Sequence changes in a nanobody against a DUF4326 domain-containing protein

Target, a DUF4326 domain-containing protein: MTKPARLQLSRAKGFNLQQTSKATNGLSAVNVARPSRFGNPVTKQDFVDLQEIFAEAGLKPIEGTWQEHAVRCFDAWIGGDIDEMGAPPTADEIQRDLQGKNLACWCKPGDPCHADVLLFIANHSSEAKP

Starting nanobody, numbered sequentially rather than by an antibody scheme: QVQLVQSGGGLVQAGGSLRLSCAASVRIFISSPLGWYRQAPGKQRELVADIIGGTYTYYADSGKGRFTISRDNAKNTVYLQMNRLKPEDTAVYYCHAEFFDIPGQEAWGQGTQVTVSS

Predicted structure:
Amino acid sequence: MTKPARLQLSRAKGFNLQQTSKATNGLSAVNVARPSRFGNPVTKQDFVDLQEIFAEAGLKPIEGTWQEHAVRCFDAWIGGDIDEMGAPPTADEIQRDLQGKNLACWCKPGDPCHADVLLFIANHSSEAKP
Amino acid sequence: QVQLVQSGGGLVQAGGSLRLSCAASVRIFISSPLGWYRQAPGKQRELVADIIGGTYTYYADSGKGRFTISRDNAKNTVYLQMNRLKPEDTAVYYCHAEFFDIPGQEAWGQGTQVTVSS
């Protein structure tokens, strides 16, 4: 069984997501970058703004990269822990639409990405009974 | 190259508990799943539990309710707490990391023996 993977989107001329996806491992792809409903609503600017709020309150700055922060927030949001970000996609919706698909976003290789959380959730439905 | 170094196995009586630890040689991003597999004599390696971030976990039925996976990102370490151990839990346990951004890339620990006597 072919394992779904994360792909990086590109603005380079000639880039075709489905062709890239098929060349990688034969699977089709879904773009999960904003404005997709599977996109991460947390932005770099949100991290910058939050760091300023922490500084004004005399709190230690948030450790790590903005990408780590954004994924941490996304993970908590998907888990139902952040009401302020609206209703997340459910695990059932993620599995229904994303299972068996490569997932693409702008994140560079080596950077954390919400697509990794989606890949994990989408493909654990292999508990399905025969 | 990511290296995963395991500790915490051994011999325990049925009903007992063990905690397995696995430390990575480099920082593992929170978006990389970490997990535990096991292989009993004559059986295929099977998933026991895995975790992404600190929130979303999966447990195979064989250990559900008895096993708890957790990770300490500051220490680059994943843990498996195994309670109410049974002889059928006897196996070599392997720590695992997966890197979705590099297709086919994964790392395995060296394995640790867990033996549960009746």

All structures and effects on binding described here are computed predictions, not laboratory measurements.

The first variant is T55->E in CDR2, where the threonine grazes target D75 and G79. Predicted affinity is lower, and the starting design stays. The glutamate variant has no reliable pose, but a negative charge beside target D75 may be repelled.

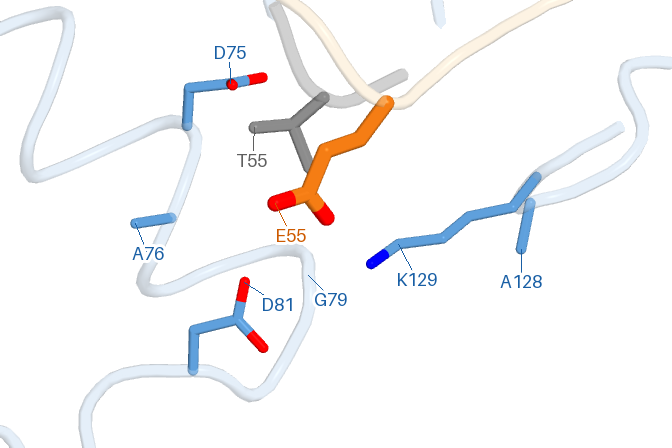
T55->E near target D75 and G79, with the old side chain in gray, the new one in orange and target residues in blue. Each close-up shows one of several predicted models, with close polar atoms joined by dashes; the description keeps to bonds found in a majority of the models.

Next comes I52->R/T55->S, both in CDR2. I52 lies against target V117 and F120, and T55 is at the edge of target D75. Computed binding goes down sharply, and the complex cannot be placed with confidence. A charged arginine seems ill suited to that hydrophobic helix face, though the changes are not tested separately.

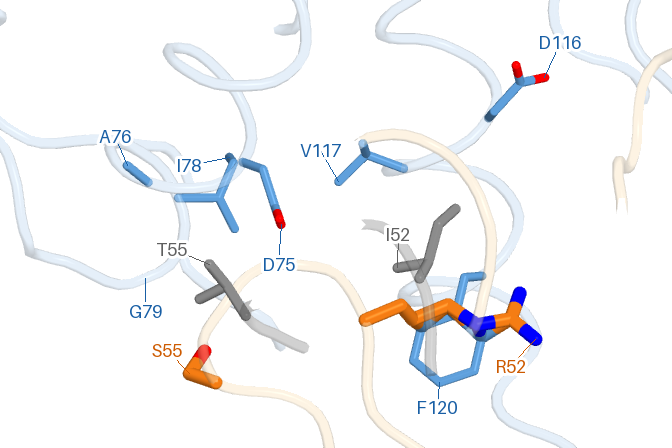
I52->R/T55->S with target D75, V117 and F120.

F29->R/S31->A/F100->S alters CDR1 and CDR3. F29 rests on target P112 and S31 on target D116, while F100 covers target D116, L119 and F120 and pairs its backbone with target R6. The calculation strongly disfavors the variant and yields no dependable pose. Losing the ring at 100 could leave hydrophobic surface uncovered, but any of the three changes may contribute.

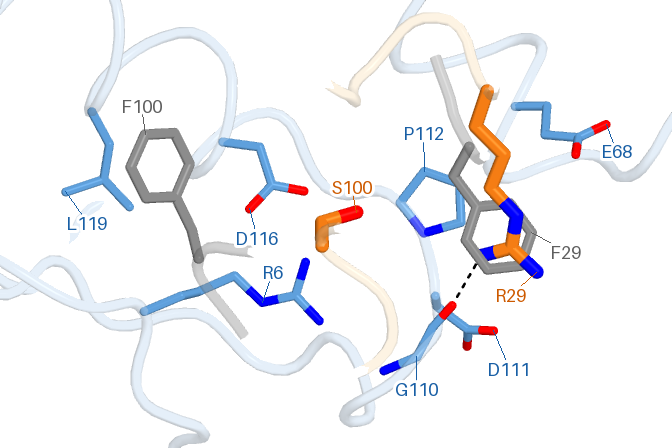
F29->R and F100->S with target R6, P112, D116 and L119.

In S31->G/P103->V, the serine contacts target D116, and the CDR3 proline has no lasting contact. The pair is predicted to weaken binding greatly. No trustworthy complex emerges. Glycine removes a side chain from the interface, and both changes could alter loop shape.

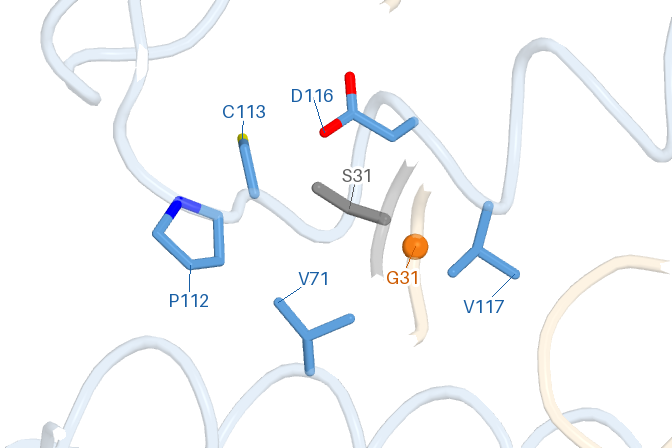
S31->G with target P112, C113 and D116.

I52->R/Y58->I replaces the isoleucine on target V117 and F120 and the CDR2 tyrosine on target H124 and E127. Predicted affinity is far lower, with the pose again uncertain. Both variants carrying R52 fare badly, which casts suspicion on a charge there, although losing the tyrosine ring may also matter.

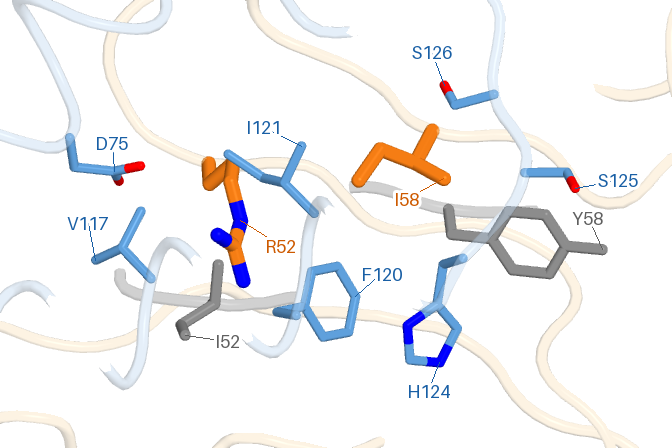
I52->R/Y58->I with target V117, F120 and H124.

F29->M is a single change to the ring lying on target P112. It is predicted to be strongly deleterious, so the starting design remains the best so far. There is no reliable pose, and the contacts do not explain so large an effect from a modest substitution.

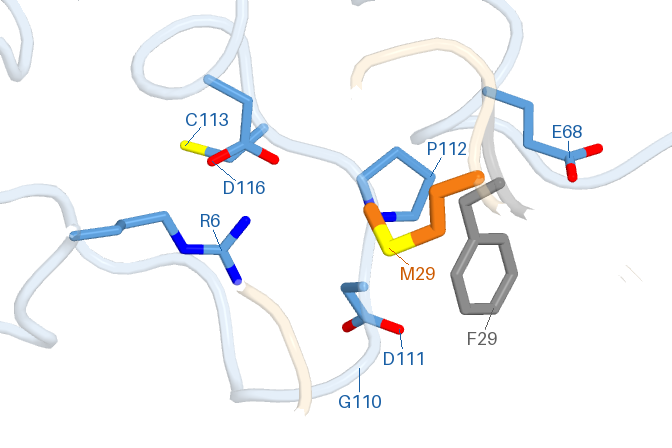
F29->M, overlaid on the earlier design's pose, with target G110, D111 and P112.

S31->H/I51->M changes the serine against target D116 and a CDR2 isoleucine that only brushes target F120. Computed binding falls steeply, and the binder's placement is unresolved. Histidine may be too bulky for the space the serine occupies, but the methionine's share is unknown.

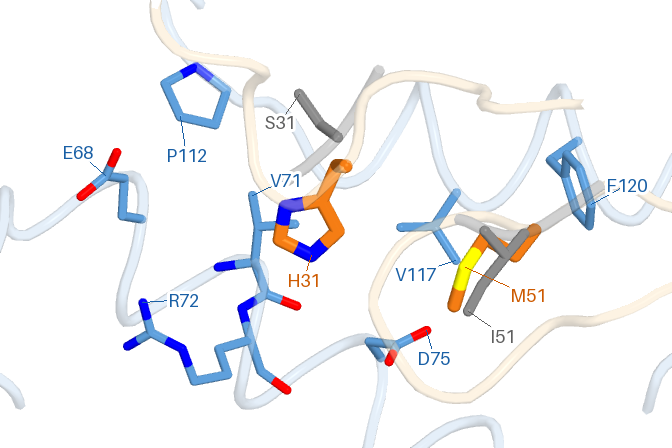
S31->H/I51->M, overlaid on the earlier design's pose, with target P112, V117 and F120.

D50->M/I52->F/Y56->I changes three CDR2 residues that all touch target F120. D50 also hydrogen bonds to target H124, while I52 reaches target V117 and Y56 target I121. This variant is heavily disfavored by the calculation and has no credible pose. The replacements are all hydrophobic, which suggests that shape or the D50 hydrogen bond matters as well as nonpolar surface.

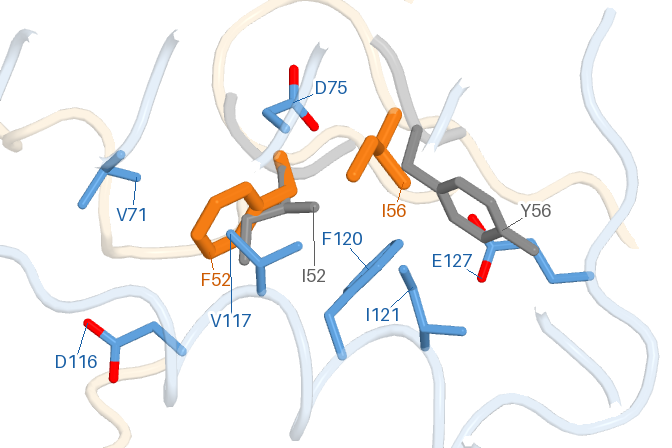
I52->F and Y56->I with target V117, F120 and I121.

Y56->F removes just the hydroxyl from the ring on target F120 and I121. Predicted affinity is higher, and this becomes the best design so far. F56 keeps those contacts and adds target I78 and G79, bridging two helices. Without a hydroxyl to bury, the ring can probably settle more easily into this nonpolar patch.

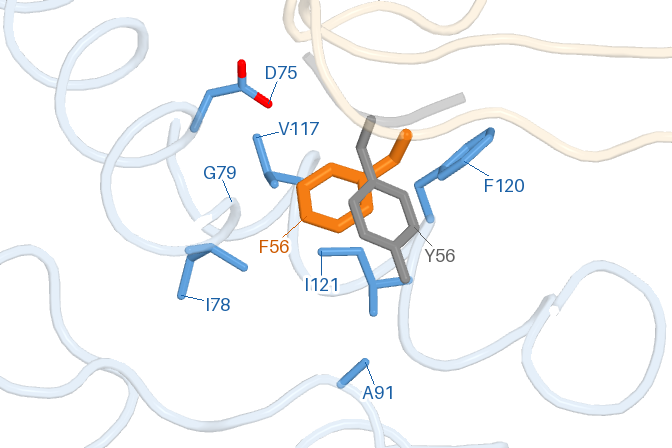
Y56->F with target I78, G79, F120 and I121.

On that background comes I51->S/G54->E. I51 has only marginal contact with target F120, and the backbone of G54 hydrogen bonds to target D75. The calculation favors the pair, and both are kept. E54 retains the backbone bond and forms a salt bridge with target R72, and the backbone of binder T55 now also bonds to target D75. S51 remains marginal, so the charge pair is the likelier explanation, although it is not isolated.

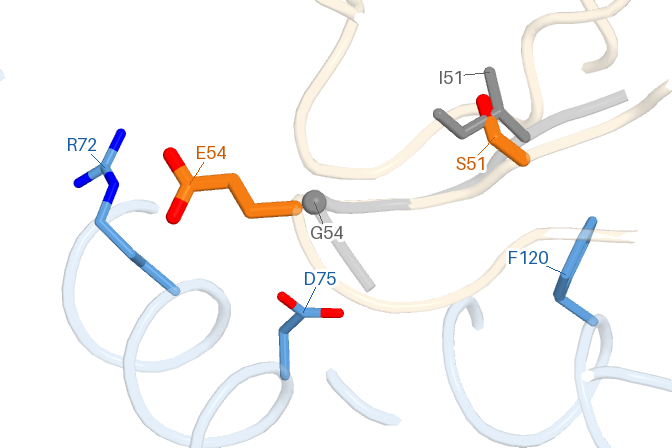
I51->S/G54->E with target R72, D75 and F120.

The next variant is I52->L/G53->R/D101->S. I52 sits on target D116, V117 and F120, and G53 skims target D75. In CDR3, D101 touches target R6 and P109 and hydrogen bonds to the backbone of target G110. Computed binding drops a long way, and the changes are discarded. With no reliable pose, crowding by arginine, a poorer fit of leucine and loss of the aspartate's contacts are all possible causes.

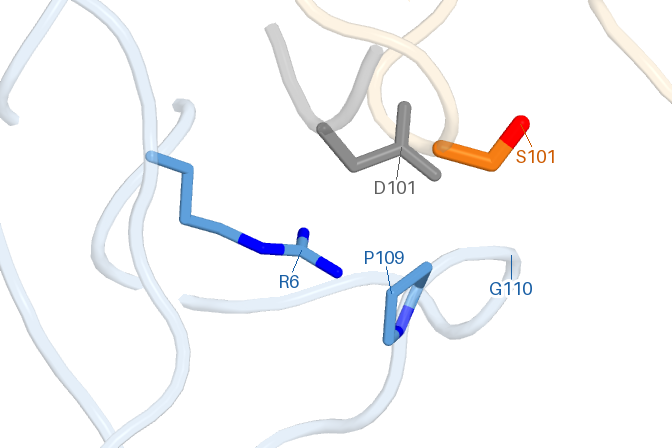
D101->S, overlaid on the earlier design's pose, with target R6, P109 and G110.

In F29->Q/F100->Y/P103->G, F29 by now only grazes target R72. F100 still pairs with target R6 and covers target D116, L119 and F120, and P103 lies on target A5. The set is predicted to strengthen binding and is carried forward. Q29 hydrogen bonds to the backbone of target G110 and contacts target D111 and P112. Y100 preserves the old contacts and adds a hydrogen bond to the backbone of target F120, while G103 largely lets go of target A5. Elsewhere, binder E106 gains a salt bridge with target K3, and binder T55 and Y58 settle against target D75 and F120, respectively. The added polar contacts may account for the gain, but no single change can be credited.

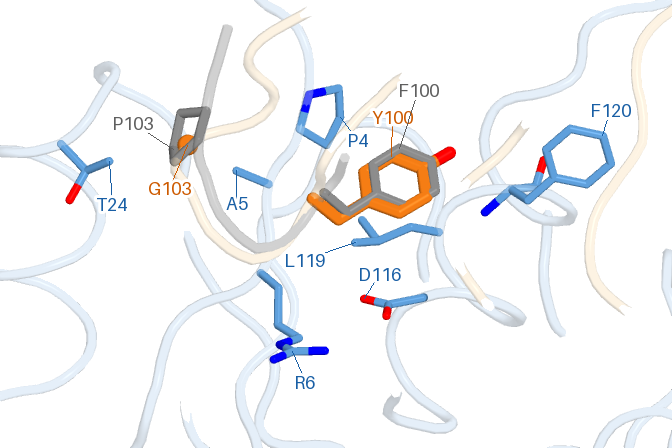
F100->Y and P103->G with target A5, R6, L119 and F120.

F56->A/Y58->L removes two CDR2 rings. F56 spans target I78, G79, V117, F120 and I121, and Y58 lies on target F120 and H124. Predicted affinity is much lower, and neither change is kept. A56 hardly reaches the target, L58 retains only target H124, and binder Y100 loses its packing on target F120. The smaller side chains probably leave the hydrophobic patch poorly covered.

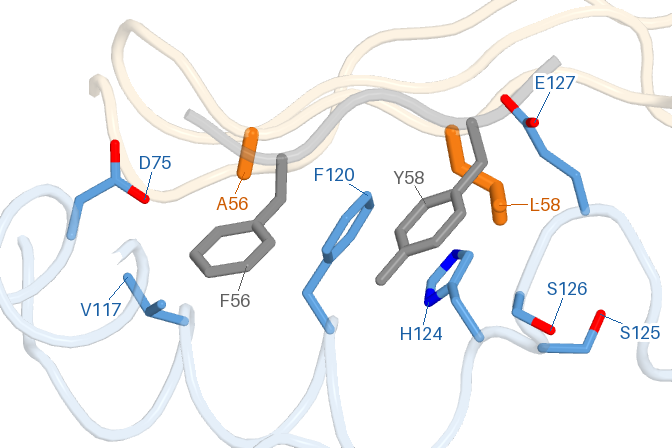
F56->A/Y58->L with target V117, F120 and H124.

Q29->S/T55->S/D101->E follows. Q29 and D101 each hydrogen bond to the backbone of target G110, touching target P112 and P109 respectively, and T55 both bonds to and rests on target D75. Computed binding goes up, making this the best design so far. S55 keeps the threonine's contacts and adds a hydrogen bond to the backbone of target D75. E101 holds the aspartate's contacts despite lying near the like charge of target D116, and S29 only brushes target P112. Binder S31 gains a bond to the backbone of target C113 and binder I102 packs against target L7 and T24, while the extra Y100 hydrogen bond and the E106 salt bridge disappear. The gain may come from the loops reseating together. S55 also appeared in the earlier setback with R52, which points further toward the arginine there.

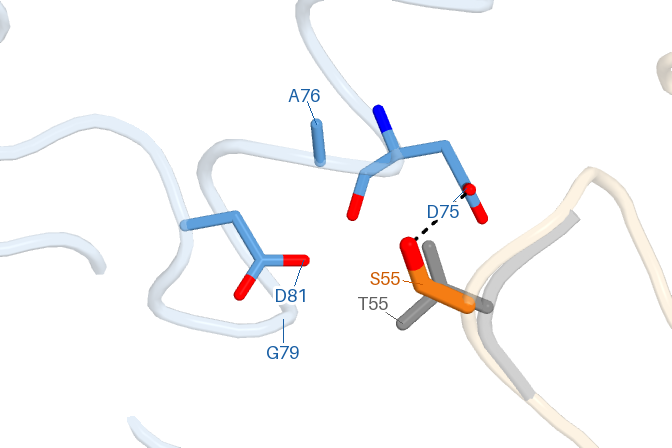
T55->S with target D75, A76 and G79.

I30->N/S51->I/I102->G touches all three loops. I30 rests on target V71 and R72, S51 is barely in reach of target F120, and I102 pairs its backbone with target R6 while covering target L7 and T24. The variant is predicted to be highly deleterious and is dropped. N30 keeps only faint contact, G102 has no stable contact, and the restored I51 stays peripheral. Binder Y100 also loses its backbone bond to target R6. Removing two hydrophobic side chains and loosening CDR3 from the target strand probably explains the result.

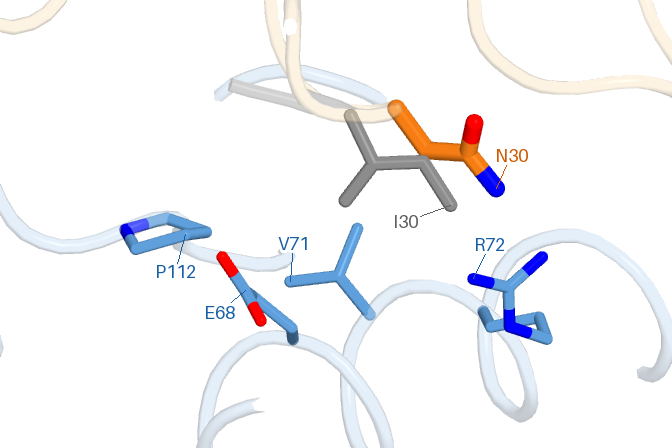
I30->N with target V71 and R72.

Y58->P/Y100->F replaces the tyrosine on target H124 and S126 and restores phenylalanine over target D116, L119 and F120. The calculation disfavors it by a wide margin, leaving the best design so far unchanged. F100 keeps the tyrosine's contacts and adds target K3, whereas P58 loses touch with the target and binder D50 no longer bonds to target H124. Since F100 served in earlier favored designs, proline is the likelier cause, removing a ring and perhaps distorting the binder's strand.

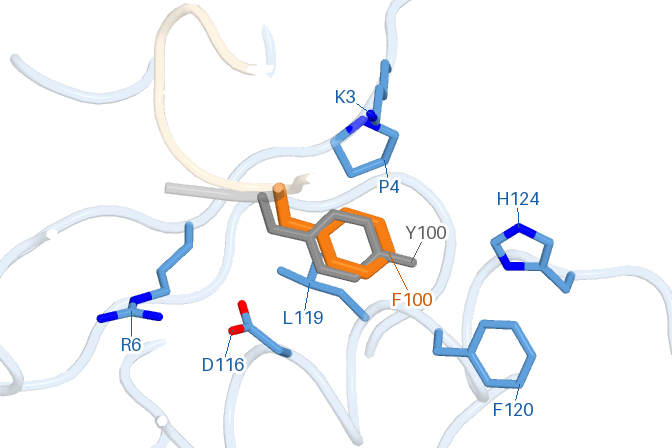
Y100->F with target R6, D116, L119 and F120.

In R27->F/I52->F/Y100->R, R27 of CDR1 forms a salt bridge with target E68. I52 contacts target D116, V117 and F120, and Y100 lies over target L119 and F120. The changes are predicted to weaken binding severely, and no dependable pose results. The variant gives up a charge pair, enlarges residue 52 and puts a charge on hydrophobic surface, any of which could be responsible.

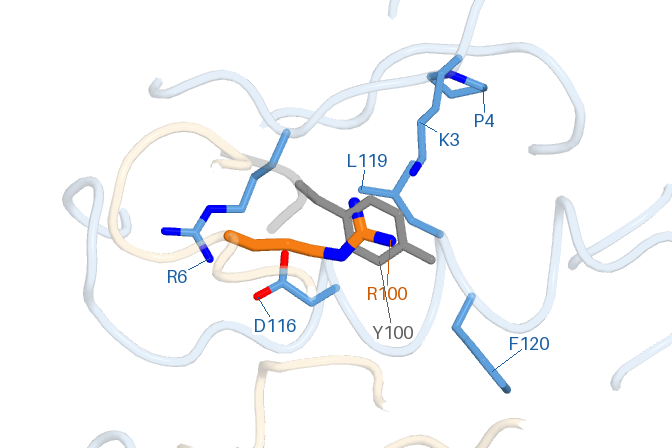
Y100->R, overlaid on the earlier design's pose, with target R6, D116, L119 and F120.

The best design overall is the one reached with Q29->S/T55->S/D101->E. Relative to the start it carries F29->S/I51->S/G54->E/T55->S/Y56->F/F100->Y/D101->E/P103->G, with far higher predicted affinity and a confidently modelled interface.

Its sequence is: QVQLVQSGGGLVQAGGSLRLSCAASVRISISSPLGWYRQAPGKQRELVADSIGESFTYYADSGKGRFTISRDNAKNTVYLQMNRLKPEDTAVYYCHAEFYEIGGQEAWGQGTQVTVSS

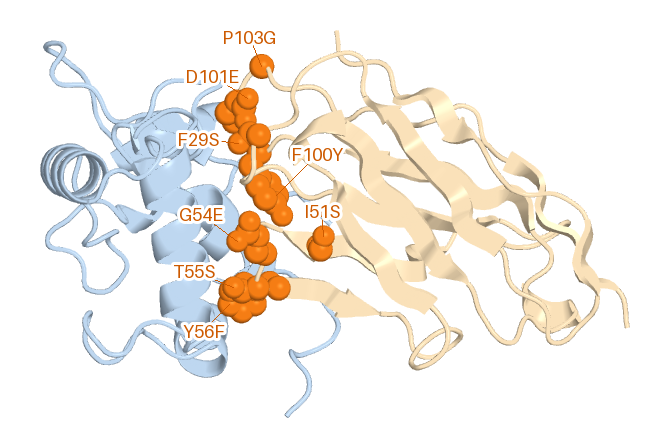
The final complex, with the target in pale blue, the binder in pale orange and side chains that differ from the start as orange spheres.

The predictions favor a binder that covers the helix face around target V117, L119, F120 and I121 with well-fitted hydrophobic side chains: isoleucine at binder 52, phenylalanine at 56 and an aromatic ring at 100, supported by P33. Beside this patch, binder Y58 and D50 hold target H124. On the other helix, the favored design places I30 against target V71, opposite charges at R27 and E54 against target E68 and R72, and a small hydroxyl side chain at 55 against target D75. In CDR3, the backbones of residues 100 and 102 pair with target R6, I102 covers target L7, E98 meets target K3, and an acidic residue at 101 reaches target G110. Binder S31 fits against target C113 and D116, while the preference at 29 seems to depend on context.

The calculations argue against glutamate at binder 55, charges on the hydrophobic patch, loss of the rings at 56, 58 or 100, and trimming I30 or I102. Every variant that replaces I52 or S31 is also disfavored, although these, like most of the preferences here, rest on changes tested in combination.